# Designing an antibody Fv against ribosomal protein bL25

The site on large ribosomal subunit protein bL25 from Selenomonadales posed a mixed chemical problem. It combined a positively charged helix, nonpolar patches, and strands and loops with exposed backbone, so a binder had to cover greasy surface without stranding polar groups. All structures and binding outcomes here were computed, not measured.

Target: MSECIRAIPRTEKVNKVRKDGFVPGVVYGGNLAGSQPVKFEEKRLKKLLRHTYDPRLQVKINNEITPCVIQEVQRDSITGKLIHIALQVINDKTPLKINVPVVFCGQDVLQRRRLALQITRPEIMIRGRQEALPEYVEIDVSTKRLGDKITVADVTLKSNIRVINAANEILAVVTIAKLGLAS

Starting Fv: VH: QVQLVQSGGEVKKPGASVKVSCKASGYTFTNYLISWVRQAPGQGLEWMGWIYPKVGQTNYEQKFQGRVTMTTDTSTGTAYMELRSLTSDDTAVYYCARTEMRRFLFGFFFSMKVWGQGTTVTVSS VL: DIQLTQSPDSLAVSLGERATINCKSSQSIKENVLLGFGLAWYQQKPGQPPKLLIYWADERASGVPDRFSGSGSGTDFTLTISSLQAEDVAVYYCQQNDGGTVTFGGGTKVDIK

A model of the two together, with the target as the first chain:
């Protein structure tokens, strides 16, 4: 069952909201004729986001619980505090953004060549329709050479799925493996 | 409840290998990483690597690359860590720990809430 | 290759007094936009596995007393025990988990003065 959080309708400006210990946000889509300005208690929102593995939320606005998906989160680049959150009312056609594991196929080929893979980022973020999202993505590293960097650009997905990470983002590096002794 | 139960302590001679087991229960085994961490007597914690049981992918600390093999048996929910070519410097308590992994907007959750009880490996002549 | 340096190596504090433990990273720990810094604190008593106290640099794990708090950013992180209790005698470790690897600090032993 998805987590539930109370969204409080607001009329005050975002600076006032943050001074009061809240995170300003908006809810849009569904039956809404535009965006609904809301606010969330900062500690509860932060705790929810840290414990939730699904971008889908049950959002209580007034006395109505509405399923939503997190579309955007903004943070202050200096303080790191949450400054805004955007939520979209979900239906079966709403695209989702999720992190999925990256599986590096062909590591055994590297090991036979006395090479190893040092994984620096074991995940990427993808976006697509819920039914089309894979449980993980694969990258074949069998032809990689010493010092090669495996990046987001090496990911291949169906055309209806988009990778959110920057293409040059490094996921792994090929290094020298110390050959194990025979036991 | 979530639990990791490790195999019993072992005494080994230099040059031998040791294989420690870690039986997981109370959760979906394939959805979380298992990390292996060791601690020599009177010393701090040393991360050895992790394994992702769903696909068998591993990531080893460079110090152990080539000497360690981590595997799982998903049918029993058991993780294994094998360390080869043992020396006296490998005398330590070896822990398995479930590493929290969440498929959410901005990455995996890499804290270790659940630990095994530890397995003492003694390497002596 | 991120290194974590804890200070002090050991600390003696009177019952009810504040204990402060520092953890310094050799490189800035990248902040997750939503979740914060991938830094955790553990308590370990003799003969026991480590116990998670703090994760994301500032969030207490379930069941951890509120006298424990974490703070910091970038390269400098702190664990604070606001009022030391007898059961808090232990070794404390910081841990980074930014990216695909895990590094522990060297540990700080906390004793009662």

Numbering runs sequentially along each chain, not by an antibody convention. Each step was built on, and compared with, the best design so far, called the parent.

## 1. Heavy-chain 57 and 102

The heavy-chain substitutions were glutamine 57 to phenylalanine and arginine 102 to valine. Gln57 had hydrogen-bonded to the backbone of target Val102 and Phe104, while Arg102 lay against target Tyr53.

According to the prediction, the variant bound far worse than the parent. No reliable pose emerged. Phenylalanine cannot make glutamine's side-chain hydrogen bonds and valine lacks arginine's reach, so either could have been responsible.

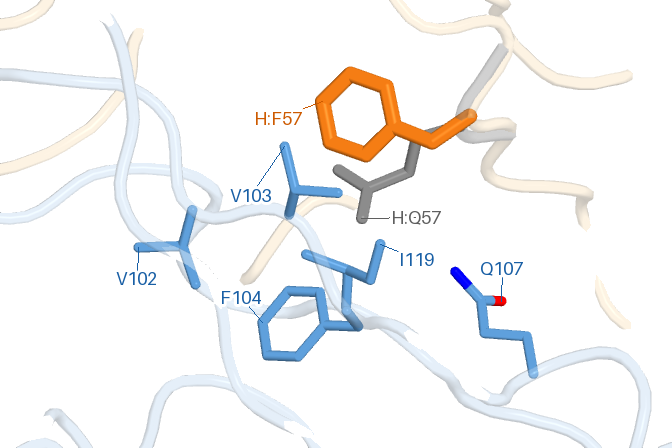
Heavy-chain glutamine 57 to phenylalanine near target Val102 and Phe104, with the old side chain gray, the new one orange and target residues blue. Dashes in these pictures mark polar contacts in a single prediction; the text goes by what most predictions agree on, which may be fewer bonds.

## 2. Heavy-chain 55 and light-chain 55

Heavy-chain valine 55 to methionine was paired with light-chain tyrosine 55 to proline. The valine had rested on target Val103 and Tyr136, and the tyrosine had hydrogen-bonded to target His51.

Predicted binding was greatly diminished, and the complex could not be modelled with confidence. Proline may have distorted the framework, or the longer methionine may have crowded its patch.

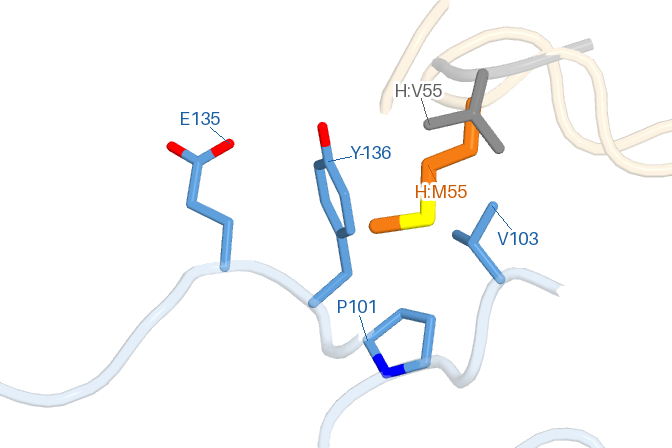
Heavy-chain valine 55 to methionine near target Val103 and Tyr136.

## 3. Heavy-chain 107 and 108

In CDR-H3, heavy-chain glycine 107 and phenylalanine 108 both went to lysine. Gly107 had grazed target Asn99 and Glu123, while Phe108 covered target Pro101, Pro122 and Glu123.

The variant's computed affinity was much lower than the parent's. Its placement was uncertain. Despite the nearby glutamate, charged side chains were probably a poor exchange for a flexible glycine and a ring lying on prolines.

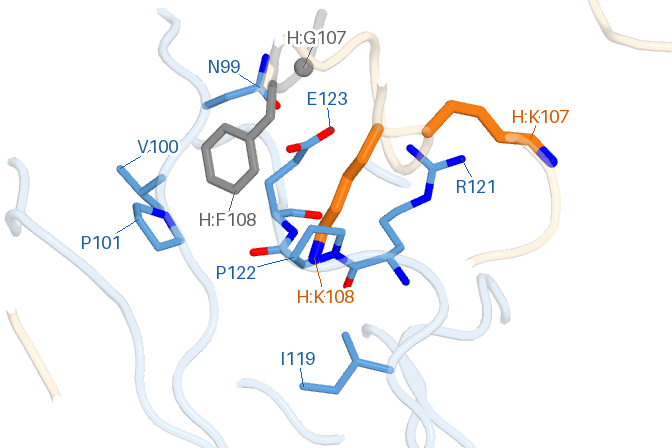
Heavy-chain glycine 107 and phenylalanine 108 to lysine near target Pro101, Pro122 and Glu123.

## 4. Heavy-chain 58 and 104

This step changed heavy-chain threonine 58 to serine and phenylalanine 104 to leucine. Thr58 had brushed target Gln107 and Ile119. Phe104 had lain along target Thr52 to Pro55, pairing its backbone with target Asn99.

The model rated this binder as likely tighter, and it became the parent. Ser58 and Leu104 made only glancing contacts. Heavy-chain Tyr52 gained a hydrogen bond to target Glu123, but heavy-chain Lys54 lost its salt bridge to target Glu135. These exchanges did not clearly explain the gain.

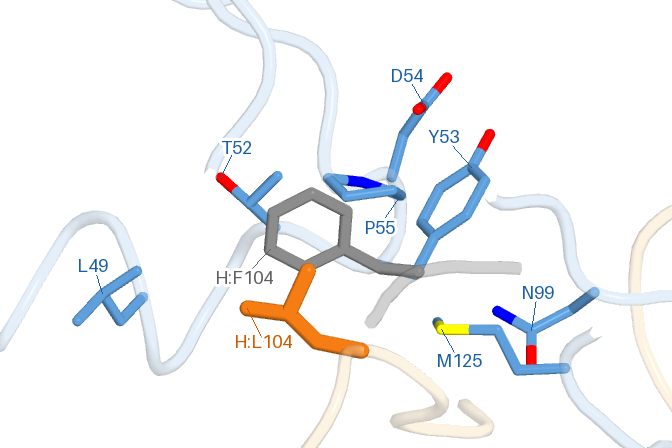
Heavy-chain phenylalanine 104 to leucine near target Leu49, Thr52 and Tyr53.

## 5. Heavy-chain 52 and light-chain 55

Heavy-chain tyrosine 52 to lysine came with light-chain tyrosine 55 to histidine. The former tyrosine had contacted target Pro101 and hydrogen-bonded to target Glu123; the latter had packed against and hydrogen-bonded to target His51.

Predicted affinity fell far below the parent's, leaving no dependable pose. Each tyrosine had offered both a broad ring and a hydroxyl, a combination that neither replacement reproduced.

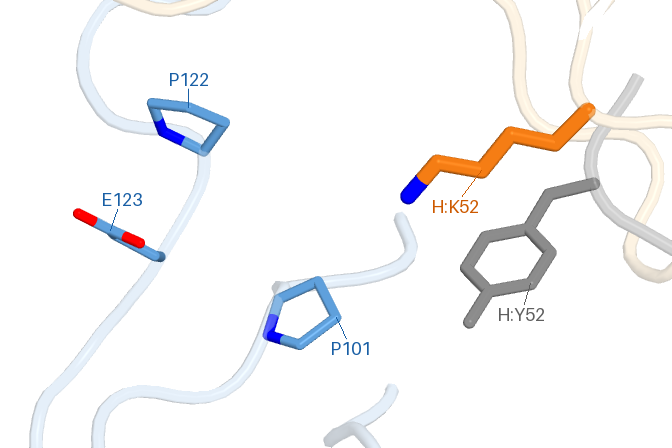
Heavy-chain tyrosine 52 to lysine near target Pro101 and Glu123.

## 6. Heavy-chain 59 and light-chain 59

The substitutions were heavy-chain asparagine 59 to leucine and light-chain glutamate 59 to threonine. Asn59 had hydrogen-bonded to the backbone of target Ile119. Glu59 had formed a salt bridge with target Arg50 and a hydrogen bond with target His51.

Together they sharply lowered computed affinity. No trustworthy complex resulted, plausibly because leucine removed an amide and threonine removed the charge facing the basic helix.

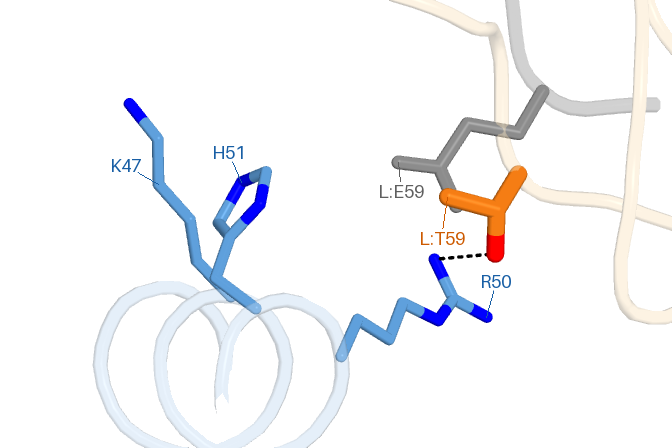
Light-chain glutamate 59 to threonine near target Arg50 and His51.

## 7. Heavy-chain 54 and light-chain 100

Heavy-chain lysine 54 to arginine accompanied light-chain glycine 100 to glutamate. Lys54 had only skimmed target Pro101, whereas Gly100 had made a backbone hydrogen bond with target Thr120.

The variant was predicted to bind much more weakly, with no convincing pose. A large, charged side chain may not have fitted so close to the target's backbone, though the arginine could also have contributed.

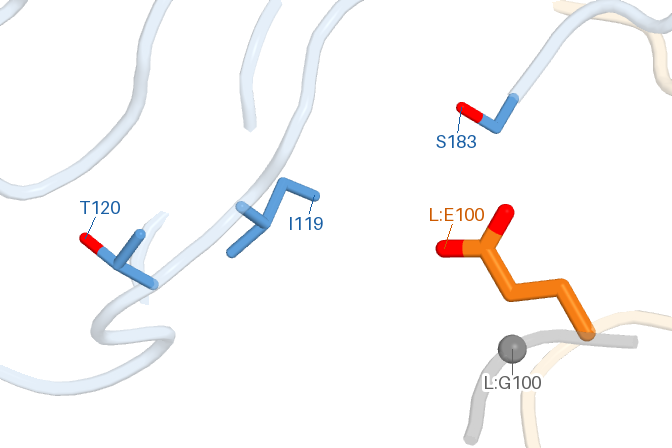
Light-chain glycine 100 to glutamate near target Ile119 and Thr120.

## 8. Heavy-chain 104 and light-chain 35

Heavy-chain leucine 104 to threonine was combined with light-chain leucine 35 to isoleucine. Leu104 had lightly touched target Leu49, Thr52 and Met125. Leu35 had packed against target Leu49 and Arg50, its backbone hydrogen-bonding to the arginine.

Modelled binding was essentially preserved, and the parent was kept. Thr104 remained peripheral, while Ile35 gave up Leu49 but kept its hold on Arg50. The main interactions apparently survived.

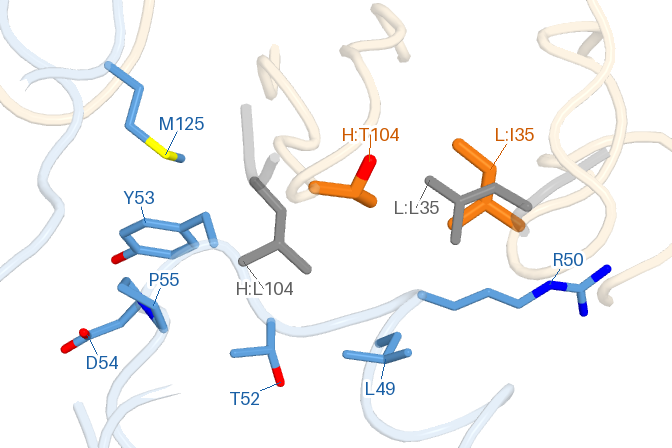
Light-chain leucine 35 to isoleucine and heavy-chain leucine 104 to threonine near target Leu49, Arg50 and Thr52.

## 9. Light-chain 31 and 100

The light-chain substitutions were glutamate 31 to leucine and glycine 100 to alanine. Glu31, initially salt-bridged to target Arg75, had no stable contact in this parent. Gly100 had paired with the backbone of target Thr120.

The computed affinity was higher, and this variant became the parent. In a shifted pose, Leu31 lay against target Arg75, Ser77 and Gly80, and Ala100 traded the hydrogen bond for packing on Thr120. Heavy-chain Leu104 engaged target Ile98 and Asn99, while heavy-chain Tyr52 released target Glu123. Replacing an idle charge with nonpolar contact may have helped, but neither substitution was tested alone.

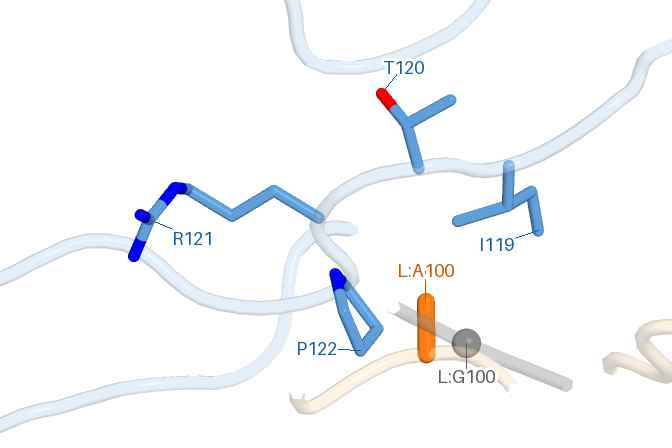
Light-chain glycine 100 to alanine near target Thr120 and Pro122.

## 10. Heavy-chain 100 and 101

This step changed heavy-chain glutamate 100 to proline and methionine 101 to phenylalanine. Neither original residue had consistently touched the target.

The binder was predicted to be looser than the parent. Pro100 made no lasting contact, and Phe101 just reached target Tyr53. The contacts did not explain the loss; an altered CDR-H3 shape was one possibility.

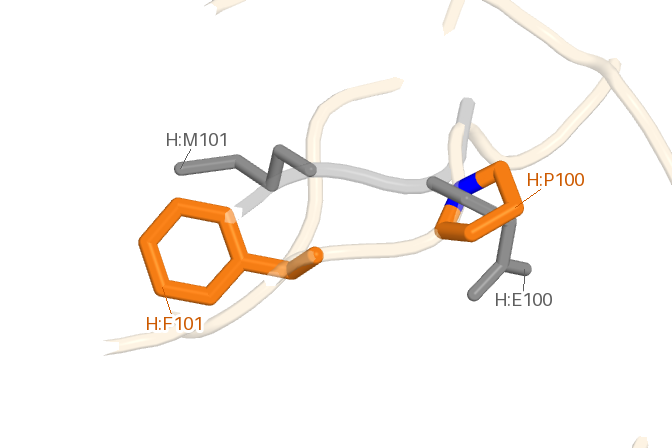
Heavy-chain glutamate 100 to proline and methionine 101 to phenylalanine, with no target residue close enough to draw.

## 11. Heavy-chain 103 and 104

Heavy-chain arginine 103 and leucine 104 both went to serine. Both had made backbone hydrogen bonds with target Asn99, and Leu104 had also packed against target Tyr53, Pro55 and Ile98.

Predicted affinity declined. The pose moved, with Ser103 hydrogen-bonding to target Asn99 and Glu123, and Ser104 to target Arg121. These bonds apparently did not repay the lost packing. Threonine had been tolerated at 104 earlier, but in a parent whose leucine was hardly engaged.

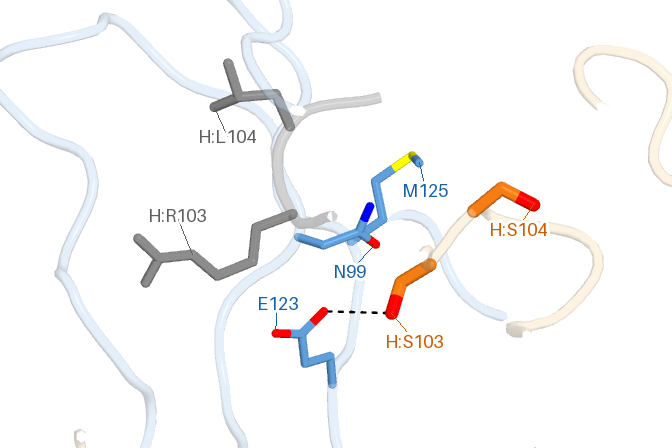
Heavy-chain arginine 103 and leucine 104 to serine near target Asn99, Glu123 and Met125.

## 12. Heavy-chain 108 and light-chain 55

Heavy-chain phenylalanine 108 to tyrosine came with light-chain tyrosine 55 to serine. Phe108 had covered target Pro101 and Pro122, while Tyr55 had only brushed target His51.

The pair greatly lowered modelled affinity. Tyr108 kept Pro122 but lost Pro101, and Ser55 had no steady partner. Heavy-chain Arg102 also lost its hydrogen bond to target Arg50. The added hydroxyl may have disturbed the packing, or Tyr55 may have been supporting neighbouring loops.

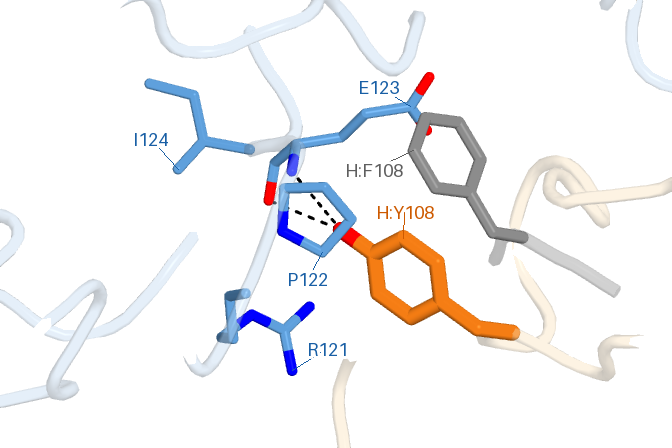
Heavy-chain phenylalanine 108 to tyrosine near target Pro122 and Glu123.

## 13. Heavy-chain 102 and light-chain 100

The substitutions were heavy-chain arginine 102 to glutamine and light-chain alanine 100 to valine. Arg102 had hydrogen-bonded to the backbone of target Arg50 and lain against it, His51 and Tyr53. Ala100 had rested on target Thr120.

According to the prediction, binding was far worse. Gln102 only hydrogen-bonded to the backbone of target Thr52. Val100 touched target Ile119 through Pro122, yet heavy-chain Leu104 and Leu105 lost their bonds to target Asn99. Either glutamine's shorter reach or valine's bulk could have unseated CDR-H3.

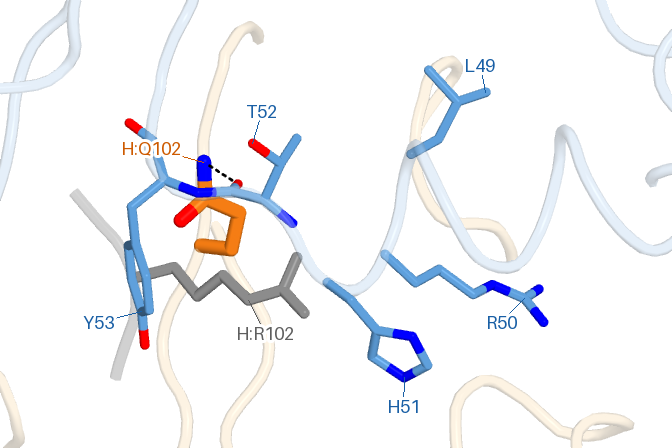
Heavy-chain arginine 102 to glutamine near target Arg50, Thr52 and Tyr53.

## 14. Light-chain 34 and 99

Light-chain leucine 34 to phenylalanine was paired with light-chain glycine 99 to asparagine. Leu34 had packed against target Val73, its backbone hydrogen-bonding to target Arg75. Gly99 had grazed target Pro122.

Computed binding was diminished. Phe34 kept the leucine's contacts and Asn99 reached target Thr120. However, light-chain Asn32 lost target Arg75, and heavy-chain Leu104 lost target Ile98 and Asn99, suggesting that added bulk had displaced other loops.

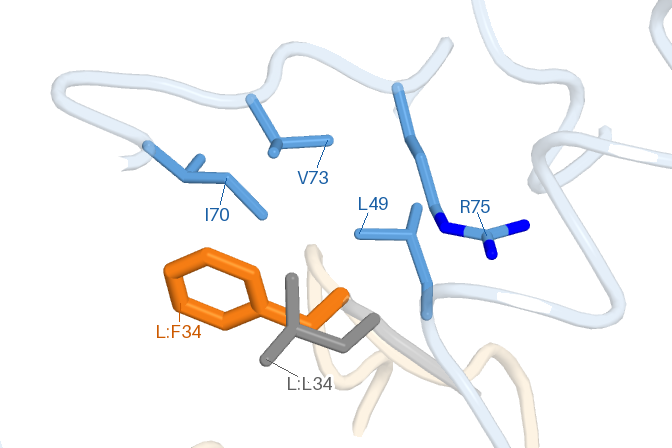
Light-chain leucine 34 to phenylalanine near target Val73 and Arg75.

## 15. Heavy-chain 103 and light-chain 35

Heavy-chain arginine 103 to tryptophan accompanied light-chain leucine 35 to serine. Arg103 had paired its backbone with target Asn99, and Leu35 had held target Arg50 through packing and a backbone hydrogen bond.

Predicted affinity was much lower than the parent's. Trp103 contacted target Tyr53, Pro55 and Asn99, but heavy-chain Arg102 and Leu104 lost packing, and Ser35 made no stable contact. The tryptophan may have displaced its neighbours, while serine probably lacked the nonpolar surface of leucine or isoleucine.

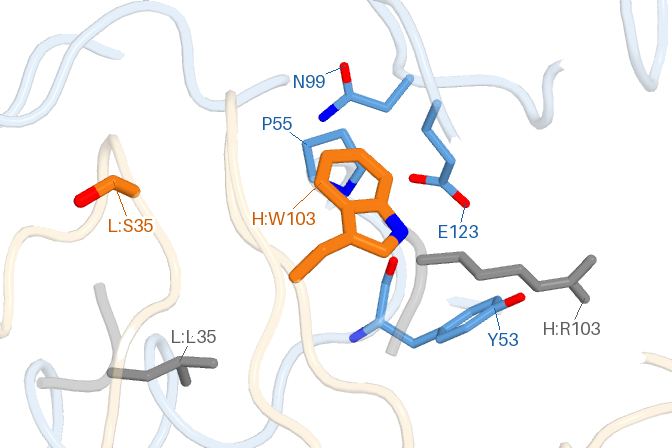
Heavy-chain arginine 103 to tryptophan and light-chain leucine 35 to serine, shown with target Tyr53, Pro55 and Asn99.

## The resulting design

The best design came from step 9 and carried heavy-chain Ser58 and Leu104 with light-chain Leu31 and Ala100. It was predicted to bind far better than the starting Fv, through a confidently modelled interface.

Final Fv: VH: QVQLVQSGGEVKKPGASVKVSCKASGYTFTNYLISWVRQAPGQGLEWMGWIYPKVGQSNYEQKFQGRVTMTTDTSTGTAYMELRSLTSDDTAVYYCARTEMRRLLFGFFFSMKVWGQGTTVTVSS VL: DIQLTQSPDSLAVSLGERATINCKSSQSIKLNVLLGFGLAWYQQKPGQPPKLLIYWADERASGVPDRFSGSGSGTDFTLTISSLQAEDVAVYYCQQNDGATVTFGGGTKVDIK

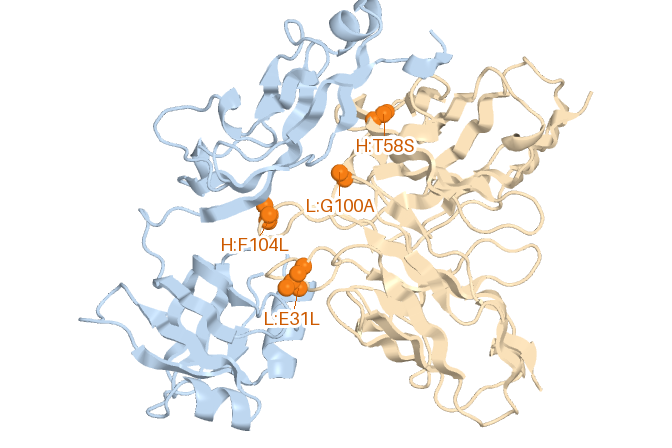
The final complex, with the target pale blue, the binder pale orange and side chains that differ from the start as orange spheres.

## What the predictions favored

Because substitutions came in pairs, single-position preferences remained inferences. At the target's basic helix, the predictions favored acidic light-chain Asp58 and Glu59, a branched nonpolar residue at light-chain 35, and the long heavy-chain Arg102. Target Arg75 was held by the CDR-L1 backbone and light-chain Leu31.

Along the strands and adjoining loops, the models favored amides at heavy-chain 57 and 59 to meet exposed backbone, and CDR-H3 backbone bonds to target Asn99. Heavy-chain Tyr52 and Phe108 supplied rings for the target's prolines, and heavy-chain Leu104 covered target Pro55 and Ile98. Small residues suited light-chain 99 and 100.

The changes to avoid were charges or polar groups replacing engaged nonpolar side chains, proline in the framework or at the base of CDR-H3, and bulk that gained local contacts at the expense of CDR-H3's seating. Every variant lacking light-chain Tyr55 also fared far worse in the predictions, even when that residue had hardly touched the target.